User: The target is the transcriptional activator HlyU from a Gammaproteobacteria bacterium, possibly just one domain of it. Where does my antibody Fv sit on it?

Target: MSFLKNLFGSGRAKVNKKEAVTYKGFAIQPCPKNVAHGWTTEAVITFERDGQTQTHRFIRADISFSREDAVDLTLNKVQTMIDSMGEKSFRD

Starting Fv: VH: QVQLVQSGAEVKKPGSSVKVSCKASGYTFINYYINWVRQAPGQGLEWMGRIFPYRGAADYNGKFKGRVTITADKSTSTAYMELSSLRSEDTAVYYCARVDDDSPALAYWGQGTLVTVSS VL: DIVMTQTPLSLPVTPGEPASISCRSSKSIVNYLGGNELYWYLQKPGQSPQLLIYQISNRASGVPDRFSGSGSGTDFTLKISRVEAEDVGVYYCAQSLGPSYTFGGGTKVEIK

Computed backbone of the complex, before any changes:
Amino acid sequence: MSFLKNLFGSGRAKVNKKEAVTYKGFAIQPCPKNVAHGWTTEAVITFERDGQTQTHRFIRADISFSREDAVDLTLNKVQTMIDSMGEKSFRD
Amino acid sequence: QVQLVQSGAEVKKPGSSVKVSCKASGYTFINYYINWVRQAPGQGLEWMGRIFPYRGAADYNGKFKGRVTITADKSTSTAYMELSSLRSEDTAVYYCARVDDDSPALAYWGQGTLVTVSS
Amino acid sequence: DIVMTQTPLSLPVTPGEPASISCRSSKSIVNYLGGNELYWYLQKPGQSPQLLIYQISNRASGVPDRFSGSGSGTDFTLKISRVEAEDVGVYYCAQSLGPSYTFGGGTKVEIK
Repeated sequence: MSFLKNLFGSGRAKVNKKEAVTYKGFAIQPCPKNVAHGWTTEAVITFERDGQTQTHRFIRADISFSREDAVDLTLNKVQTMIDSMGEKSFRD
Repeated sequence: QVQLVQSGAEVKKPGSSVKVSCKASGYTFINYYINWVRQAPGQGLEWMGRIFPYRGAADYNGKFKGRVTITADKSTSTAYMELSSLRSEDTAVYYCARVDDDSPALAYWGQGTLVTVSS
Repeated sequence: DIVMTQTPLSLPVTPGEPASISCRSSKSIVNYLGGNELYWYLQKPGQSPQLLIYQISNRASGVPDRFSGSGSGTDFTLKISRVEAEDVGVYYCAQSLGPSYTFGGGTKVEIK
């Protein structure tokens, strides 16, 4: 709980934990933000590597008109990235 | 690889409707926006709208609101654009285009569908 | 609405010479991450448009390095360092800041 809050910033993240998905060992939490032209394509991704929890932000430039579209677009993009690159997606 | 194959050319009378299809292959259809862009003869490119097939949600250029309906059929991986109340000014080549993996860039384009509106 | 204005409308060139195309946006196209959502497309004669440059200066796959994009604020430029016969066609800039797209009016590059 506290760890995810720190990643999303101090109390300002618009997070719905029911939107989180586990995919091939990766925990994907969508966290779109409302900006001037709609909703951002953002998530926090966590997984275990060598006994340590890894945490990475996923951000793309796509903007959706609705939050629900942004959540589903984000999940689809993260899953596609994991399918093509696996853990290599998060070397940086 | 990624292909977008559109339906064939059409000749229409003013006041009628046209429905252009865009069959996608080589990727997971429901994961990407499909955009519709038209080009009148000798003119530039004009964005008409887009659809997110996973949700069936469409966004429209306000210029066309009320005359354009964009839909998708997940079972056939096909997007559709229907333009109603056709006018001679609607004579154009109509393109479908898919966004890039990492950005909103229109990375993949169909071959285009000529729609001619004449009396 | 964001208007994209291109100049020139027509650009006849001699093969081997440079070409430069200007694009201006009526408003900022900077996204929430500070990047510019400025894109270039090429439409060769009889073909569909193809992506050339994304986010000001990044060449799409397979695009030769004689094409370069630059710009800041609301002013953007596409340069071709040495025009080749295969470069003829109409060049469009576009913005994709939000869900919608706006294209410039196009610049026709042709061999004189």

Model: The site spans target His37, the mostly loop stretch from Arg60 to Phe65, and a helix face from Glu68 to Thr80. Numbering is sequential along each chain, not by antibody convention. All structures and binding effects here are computed predictions, not measurements.

User: Is there any binding benefit from light-chain p.Tyr32Arg?

Model: Yes, a predicted benefit, making this candidate the current lead. In CDR-L1, the tyrosine rests against target Val35, Thr40, Glu42 and Ile63, whereas arginine only grazes Val35. The contacts don't explain the gain.

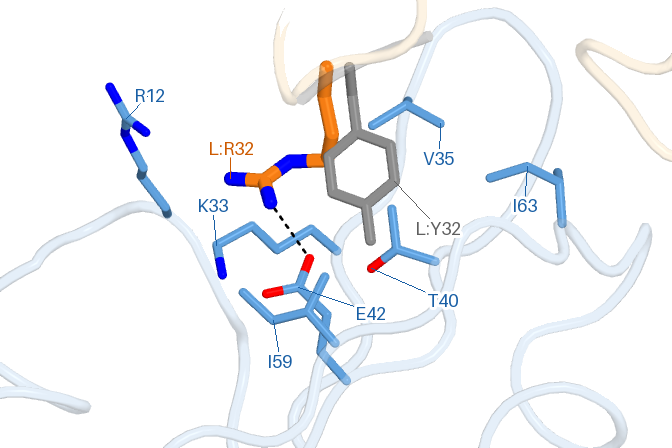
Light-chain p.Tyr32Arg, with the old side chain gray, the new one orange, and target residues including Val35, Glu42 and Ile63 blue. These views use one predicted model apiece and draw its polar contacts as dashes; the discussion ignores those that don't recur across predictions.

User: Tighter or looser binding after heavy-chain p.Val99Leu?

Model: Neither, really, in the prediction, so the current lead stays. The longer CDR-H3 side chain meets target Asp62 more fully. Light-chain Leu97 gains a backbone hydrogen bond to target His37, but light-chain Pro99 loses its packing against target Ile63, so the effects may cancel.

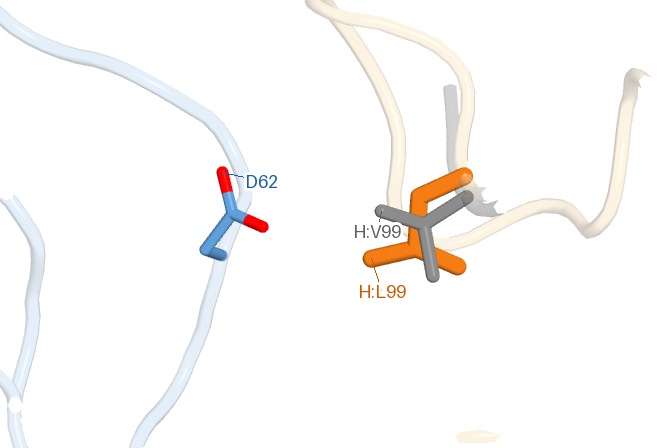
Heavy-chain p.Val99Leu beside target Asp62, with the old binder laid onto the new pose.

User: Does the light-chain p.Leu97Ser candidate bind the target more tightly than the current lead?

Model: No; predicted binding is weaker, and the candidate is set aside. This CDR-L3 leucine lies against target His37, while serine only brushes His37 and Ile63. Losing that nonpolar cover probably outweighs a new contact between light-chain Glu37 and target Ala61.

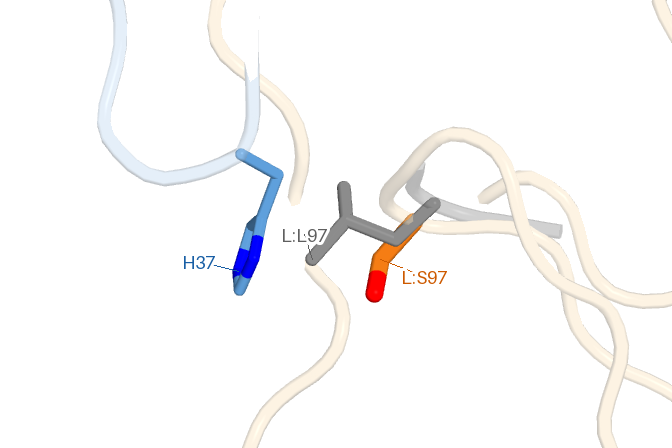
Light-chain p.Leu97Ser beside target His37.

User: Can you tell me whether heavy-chain p.Tyr32Phe with light-chain p.Leu97Ser and p.Pro99Phe improves or worsens binding?

Model: It improves predicted binding, and all three changes enter the current lead. The pose shifts. Light-chain Phe99 lies against target His37 and Phe65, where proline met Ile63 and Phe65, plausibly forming an aromatic cluster. Light-chain Ser97 now keeps contact with target His37.

In CDR-H1, heavy-chain Phe32 skims target Asp62, Leu73 and Lys77, where tyrosine had no lasting contact. Heavy-chain Ile30 gains packing and a backbone hydrogen bond with target Asn76, while heavy-chain Asp59 eases off target Phe65. No single change can take the credit.

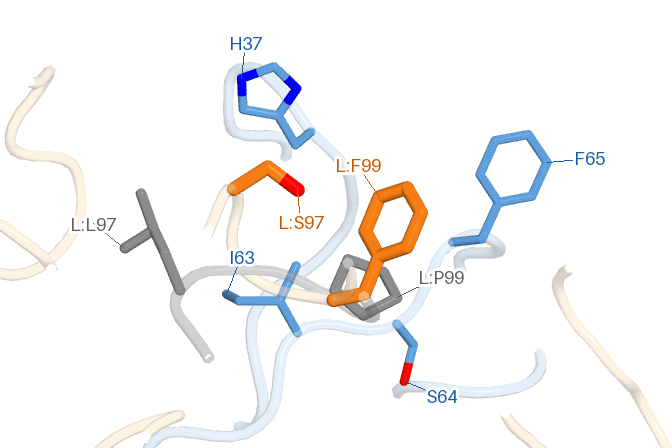
Light-chain p.Pro99Phe and p.Leu97Ser with target His37, Ile63, Ser64 and Phe65.

User: What does heavy-chain p.Phe32Tyr with light-chain p.Ile56Val and p.Phe99Pro do to the strength of the complex?

Model: It weakens the modelled complex, so the current lead stands. Light-chain Pro99 touches target His37, Ile63 and Phe65, but heavy-chain Ile30 loses its hold on target Asn76. Light-chain position 56, in CDR-L2, makes no stable contact either way, so the two reversions are the likelier cause.

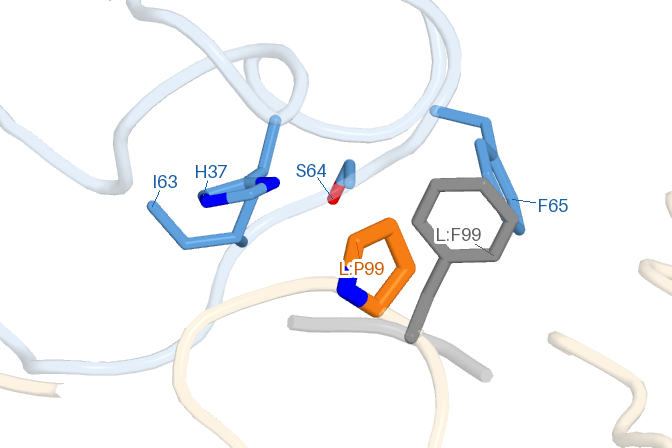
Light-chain p.Phe99Pro with target His37, Ile63, Ser64 and Phe65.

User: Do heavy-chain p.Ile30Ser and p.Asp59Tyr with light-chain p.Gly98Met strengthen binding?

Model: No, predicted binding gets far weaker, and none is kept. Heavy-chain Tyr59, in CDR-H2, presses on target Phe65 and hydrogen-bonds to target Asp69, while light-chain Met98 takes over from Ser97 against target His37. However, heavy-chain Ser30 scarcely reaches target Asn76, and heavy-chain Tyr33 swaps its hydrogen bond to target Ser64 for bonds to Asp69 and the Phe65 backbone. The new contacts may displace better ones.

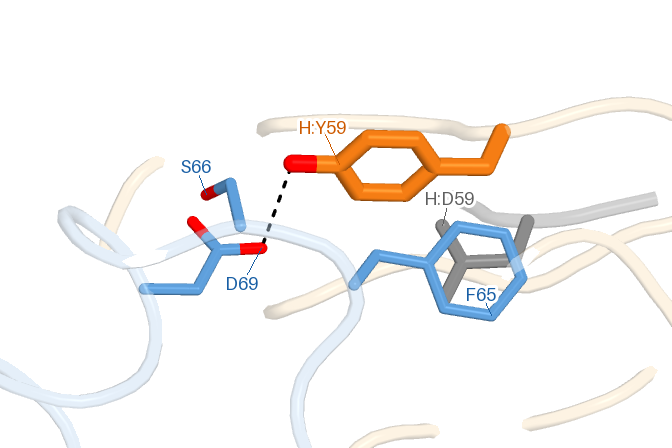
Heavy-chain p.Asp59Tyr with target Phe65, Ser66 and Asp69.

User: Any binding benefit from heavy-chain p.Thr28Ala and p.Asn31Trp with light-chain p.Leu33Trp?

Model: None. The set is a large predicted liability and is dropped. Heavy-chain Asn31 hydrogen-bonds to target Thr80 and, through its backbone, to Lys77; tryptophan instead leans on target Asp72 and Asn76. The pose moves, and bonds to target Asn76 and Ser64 also go. Light-chain Trp33 finds new packing around target Thr40 and Ile59, and heavy-chain Asp102 forms a salt bridge with target Arg60, apparently without compensating.

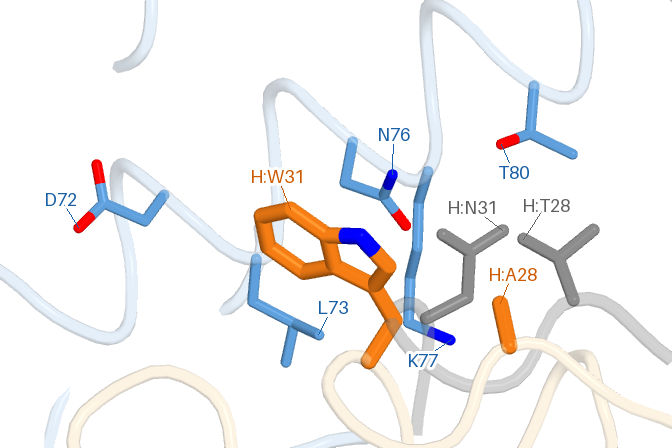
Heavy-chain p.Asn31Trp and p.Thr28Ala with target Asp72, Asn76, Lys77 and Thr80.

User: Tighter or looser after heavy-chain p.Asp101Tyr?

Model: Much looser, as modelled, so aspartate stays. This CDR-H3 residue lightly touches target Arg60 and Ala61. Tyrosine reaches target Thr80 instead, and heavy-chain Ile30 loses its packing against target Asn76. A small acidic side chain may suit a neighborhood containing the basic target Arg60 and Lys77.

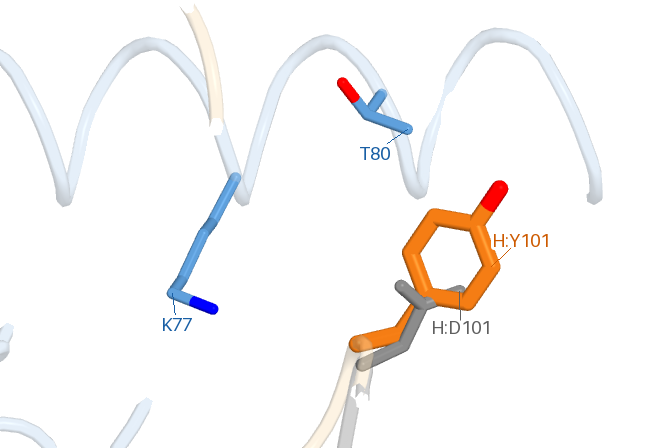
Heavy-chain p.Asp101Tyr with target Lys77 and Thr80, the old binder laid onto the new pose.

User: Does the candidate with heavy-chain p.Asn31Ala, p.Asp59Val and p.Asp101Ile bind more tightly than the current lead?

Model: No; computed binding is far weaker, and the lead holds. Heavy-chain Ala31 still touches target Asn76 but lacks asparagine's bonds to Lys77 and Thr80. Heavy-chain Ile101 meets target Thr80 and makes a backbone hydrogen bond to Lys77, while heavy-chain Val59, like aspartate, only skims target Phe65. Lost polar groups may be responsible, though their effects can't be separated.

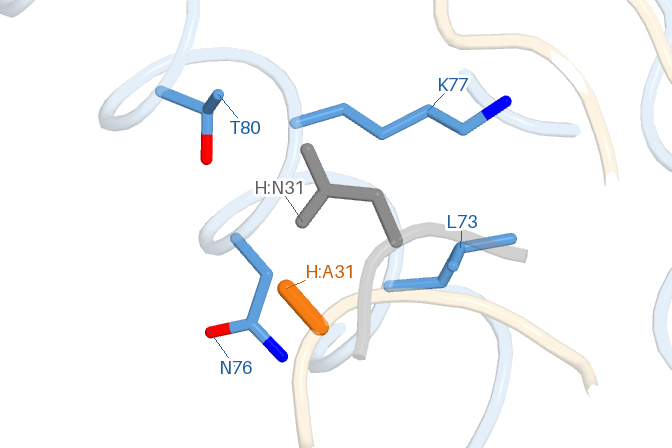
Heavy-chain p.Asn31Ala with target Leu73, Asn76, Lys77 and Thr80.

User: Can you tell me whether heavy-chain p.Asp101Trp improves or worsens binding?

Model: It greatly worsens predicted binding and isn't kept. Tryptophan reaches target Met81 and Met85, and its backbone bonds to target Lys77. The pose shifts, breaking the backbone bonds from heavy-chain Ile30 and Asn31 to target Asn76 and Lys77. As with tyrosine, bulk here seems to gain contacts at CDR-H1's expense.

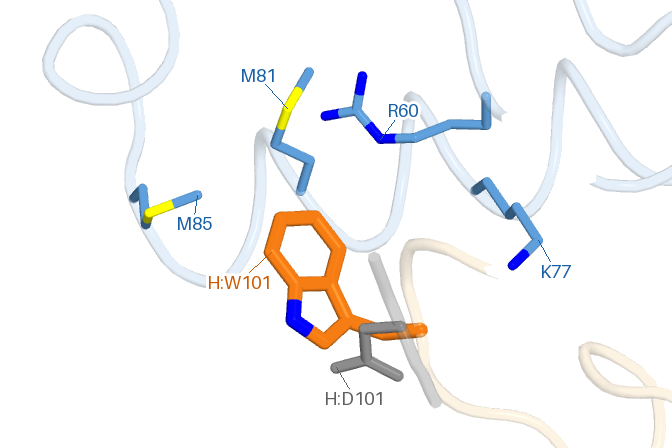
Heavy-chain p.Asp101Trp with target Arg60, Lys77, Met81 and Met85, the old binder laid onto the new pose.

User: What do heavy-chain p.Thr28Leu and p.Asn31Trp with light-chain p.Phe99Asn do to the strength of the complex?

Model: They are predicted to weaken it sharply, so the lead is unchanged. The candidate has no reliable placement on the target, so its contacts can't be read. It does remove side chains that hydrogen-bond to target Thr80 and cover target His37 and Phe65, which may loosen both patches.

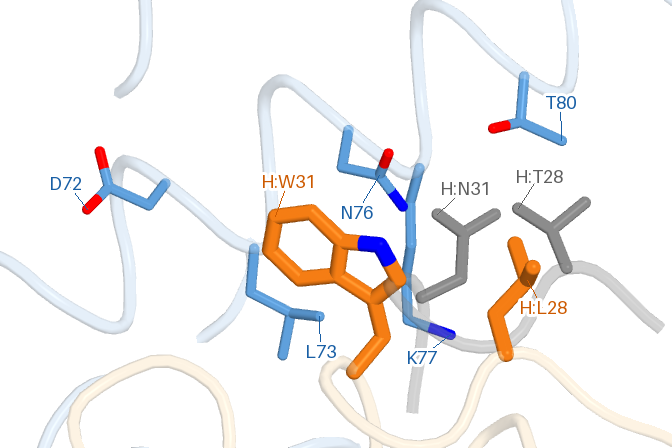
Heavy-chain p.Asn31Trp and p.Thr28Leu with target Asp72, Asn76, Lys77 and Thr80.

User: Do heavy-chain p.Thr28Leu and p.Val99Glu with light-chain p.Ser97Tyr strengthen binding?

Model: No, expected binding gets much weaker, and the set is discarded. Heavy-chain Glu99 puts a negative charge near target Asp62, probably a repulsion that neutral valine avoids. The pose shifts, and CDR-H1 loses its backbone bonds to target Asn76 and Lys77. Heavy-chain Leu28 still grazes target Thr80, and light-chain Tyr97 still meets target His37.

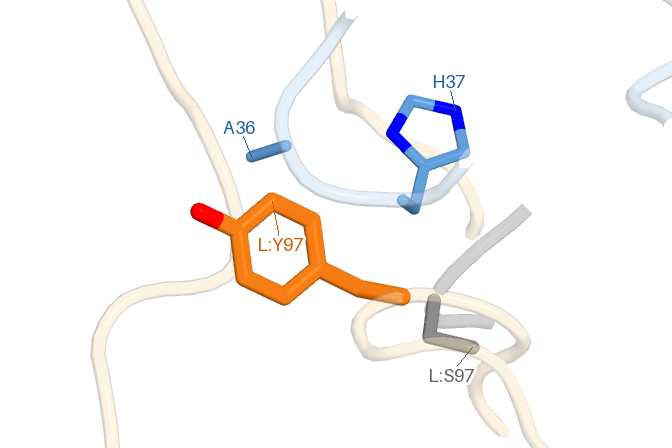
Light-chain p.Ser97Tyr with target Ala36 and His37.

User: Any binding benefit from heavy-chain p.Ala57Thr?

Model: Yes, a predicted benefit, and it joins the current lead. This CDR-H2 alanine hardly reaches target Asp69, whereas threonine sits against it and forms a hydrogen bond. A hydroxyl suits a carboxylate, and adding one without disturbing other contacts likely explains the gain.

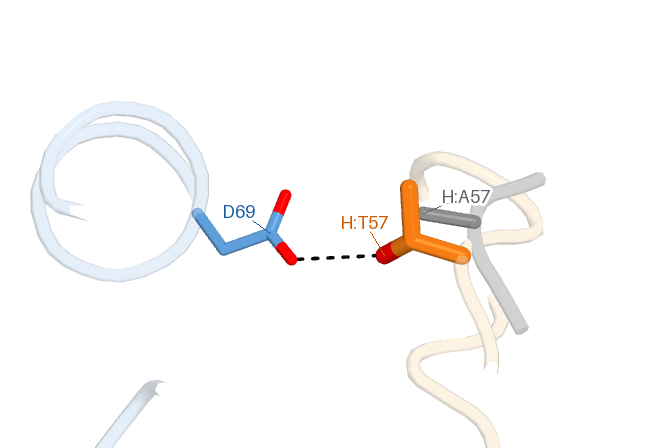
Heavy-chain p.Ala57Thr beside target Asp69.

User: Tighter or looser after heavy-chain p.Phe32Tyr with light-chain p.Leu33Tyr and p.Gly35Lys?

Model: Looser, by prediction, so none carries forward. Light-chain Leu33 only brushes target Asn6, Leu7 and Ser10; tyrosine hydrogen-bonds to target Glu42 and rests on Ile59. Light-chain Lys35 finds no lasting partner. Heavy-chain Ile30 lets go of target Asn76, and light-chain Ser97 loses its packing with target His37, which may outweigh the additions.

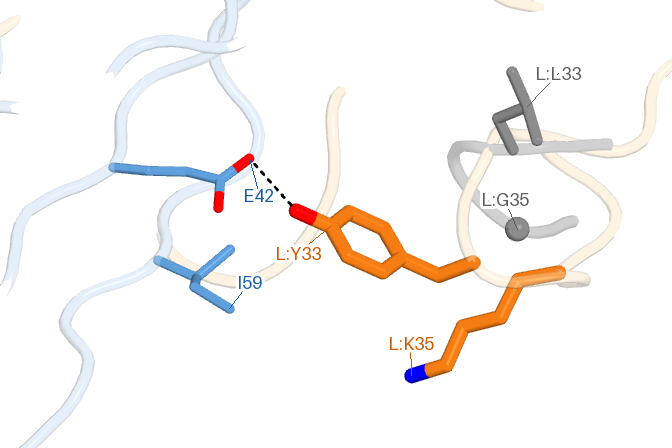
Light-chain p.Leu33Tyr and p.Gly35Lys with target Glu42 and Ile59, the old binder laid onto the new pose.

User: With heavy-chain p.Phe32Thr and p.Val99Phe plus light-chain p.Leu33Met, does the candidate bind more tightly than the current lead?

Model: No; modelled binding is far weaker, so the lead stays. Heavy-chain Thr32 loses phenylalanine's light contacts, and heavy-chain Phe99, like valine, only grazes target Asp62. Light-chain Met33 settles against target Ile59, Arg60 and Ala61, but the pose shifts. Heavy-chain Ile30 and light-chain Ser97 again lose their hold on target Asn76 and His37, a plausible cause.

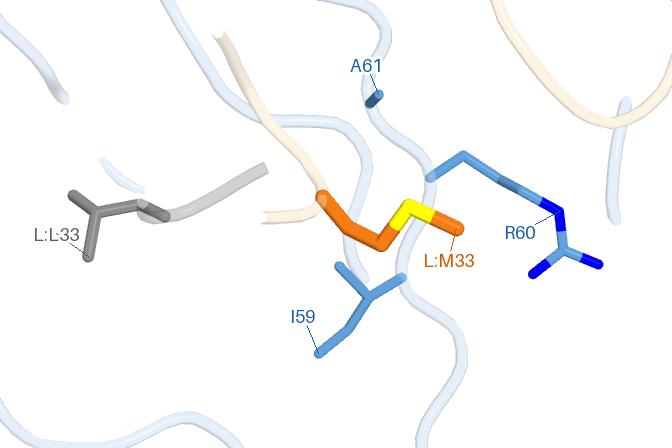
Light-chain p.Leu33Met with target Ile59, Arg60 and Ala61, the old binder laid onto the new pose.

User: Which design is best overall?

Model: The one carrying heavy-chain p.Tyr32Phe and p.Ala57Thr with light-chain p.Tyr32Arg, p.Leu97Ser and p.Pro99Phe. Its predicted binding is far better than the starting Fv's, and its interface is confidently modelled.

Its sequence: VH: QVQLVQSGAEVKKPGSSVKVSCKASGYTFINFYINWVRQAPGQGLEWMGRIFPYRGTADYNGKFKGRVTITADKSTSTAYMELSSLRSEDTAVYYCARVDDDSPALAYWGQGTLVTVSS VL: DIVMTQTPLSLPVTPGEPASISCRSSKSIVNRLGGNELYWYLQKPGQSPQLLIYQISNRASGVPDRFSGSGSGTDFTLKISRVEAEDVGVYYCAQSSGFSYTFGGGTKVEIK

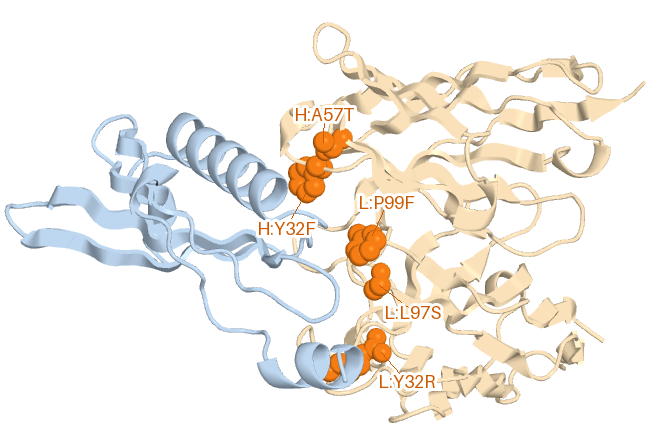
The whole final complex, with the target pale blue, the binder pale orange, and side chains that differ from the start as orange spheres.

User: What does this target want from a binder?

Model: The predictions favor polar partners along the target helix. Heavy-chain Ile30 and Asn31 hydrogen-bond to target Asn76, Lys77 and Thr80. Positively charged heavy-chain Arg55 pairs with target Asp69 and Asp72, and heavy-chain Thr57 offers Asp69 a hydroxyl. Aromatic heavy-chain Tyr33, Phe52 and Tyr54 cover the surface around target Asp72 and Leu73, while heavy-chain Tyr33 and Arg50 bond to target Ser64 and the Ile63 backbone. These aromatics and arginines are never varied, so their importance is inferred from contacts.

At target His37 and Phe65, the predictions favor aromatic light-chain Phe99 together with light-chain Ser97 and heavy-chain Phe32; the serine alone is unfavorable. They also prefer arginine to tyrosine at light-chain position 32.

They disfavor bulky replacements for heavy-chain Asp101 and, judging only from combined changes, losing heavy-chain Asn31 or placing an acid beside target Asp62. Extra packing elsewhere brings no predicted gain when CDR-H1 loses its hold on the helix.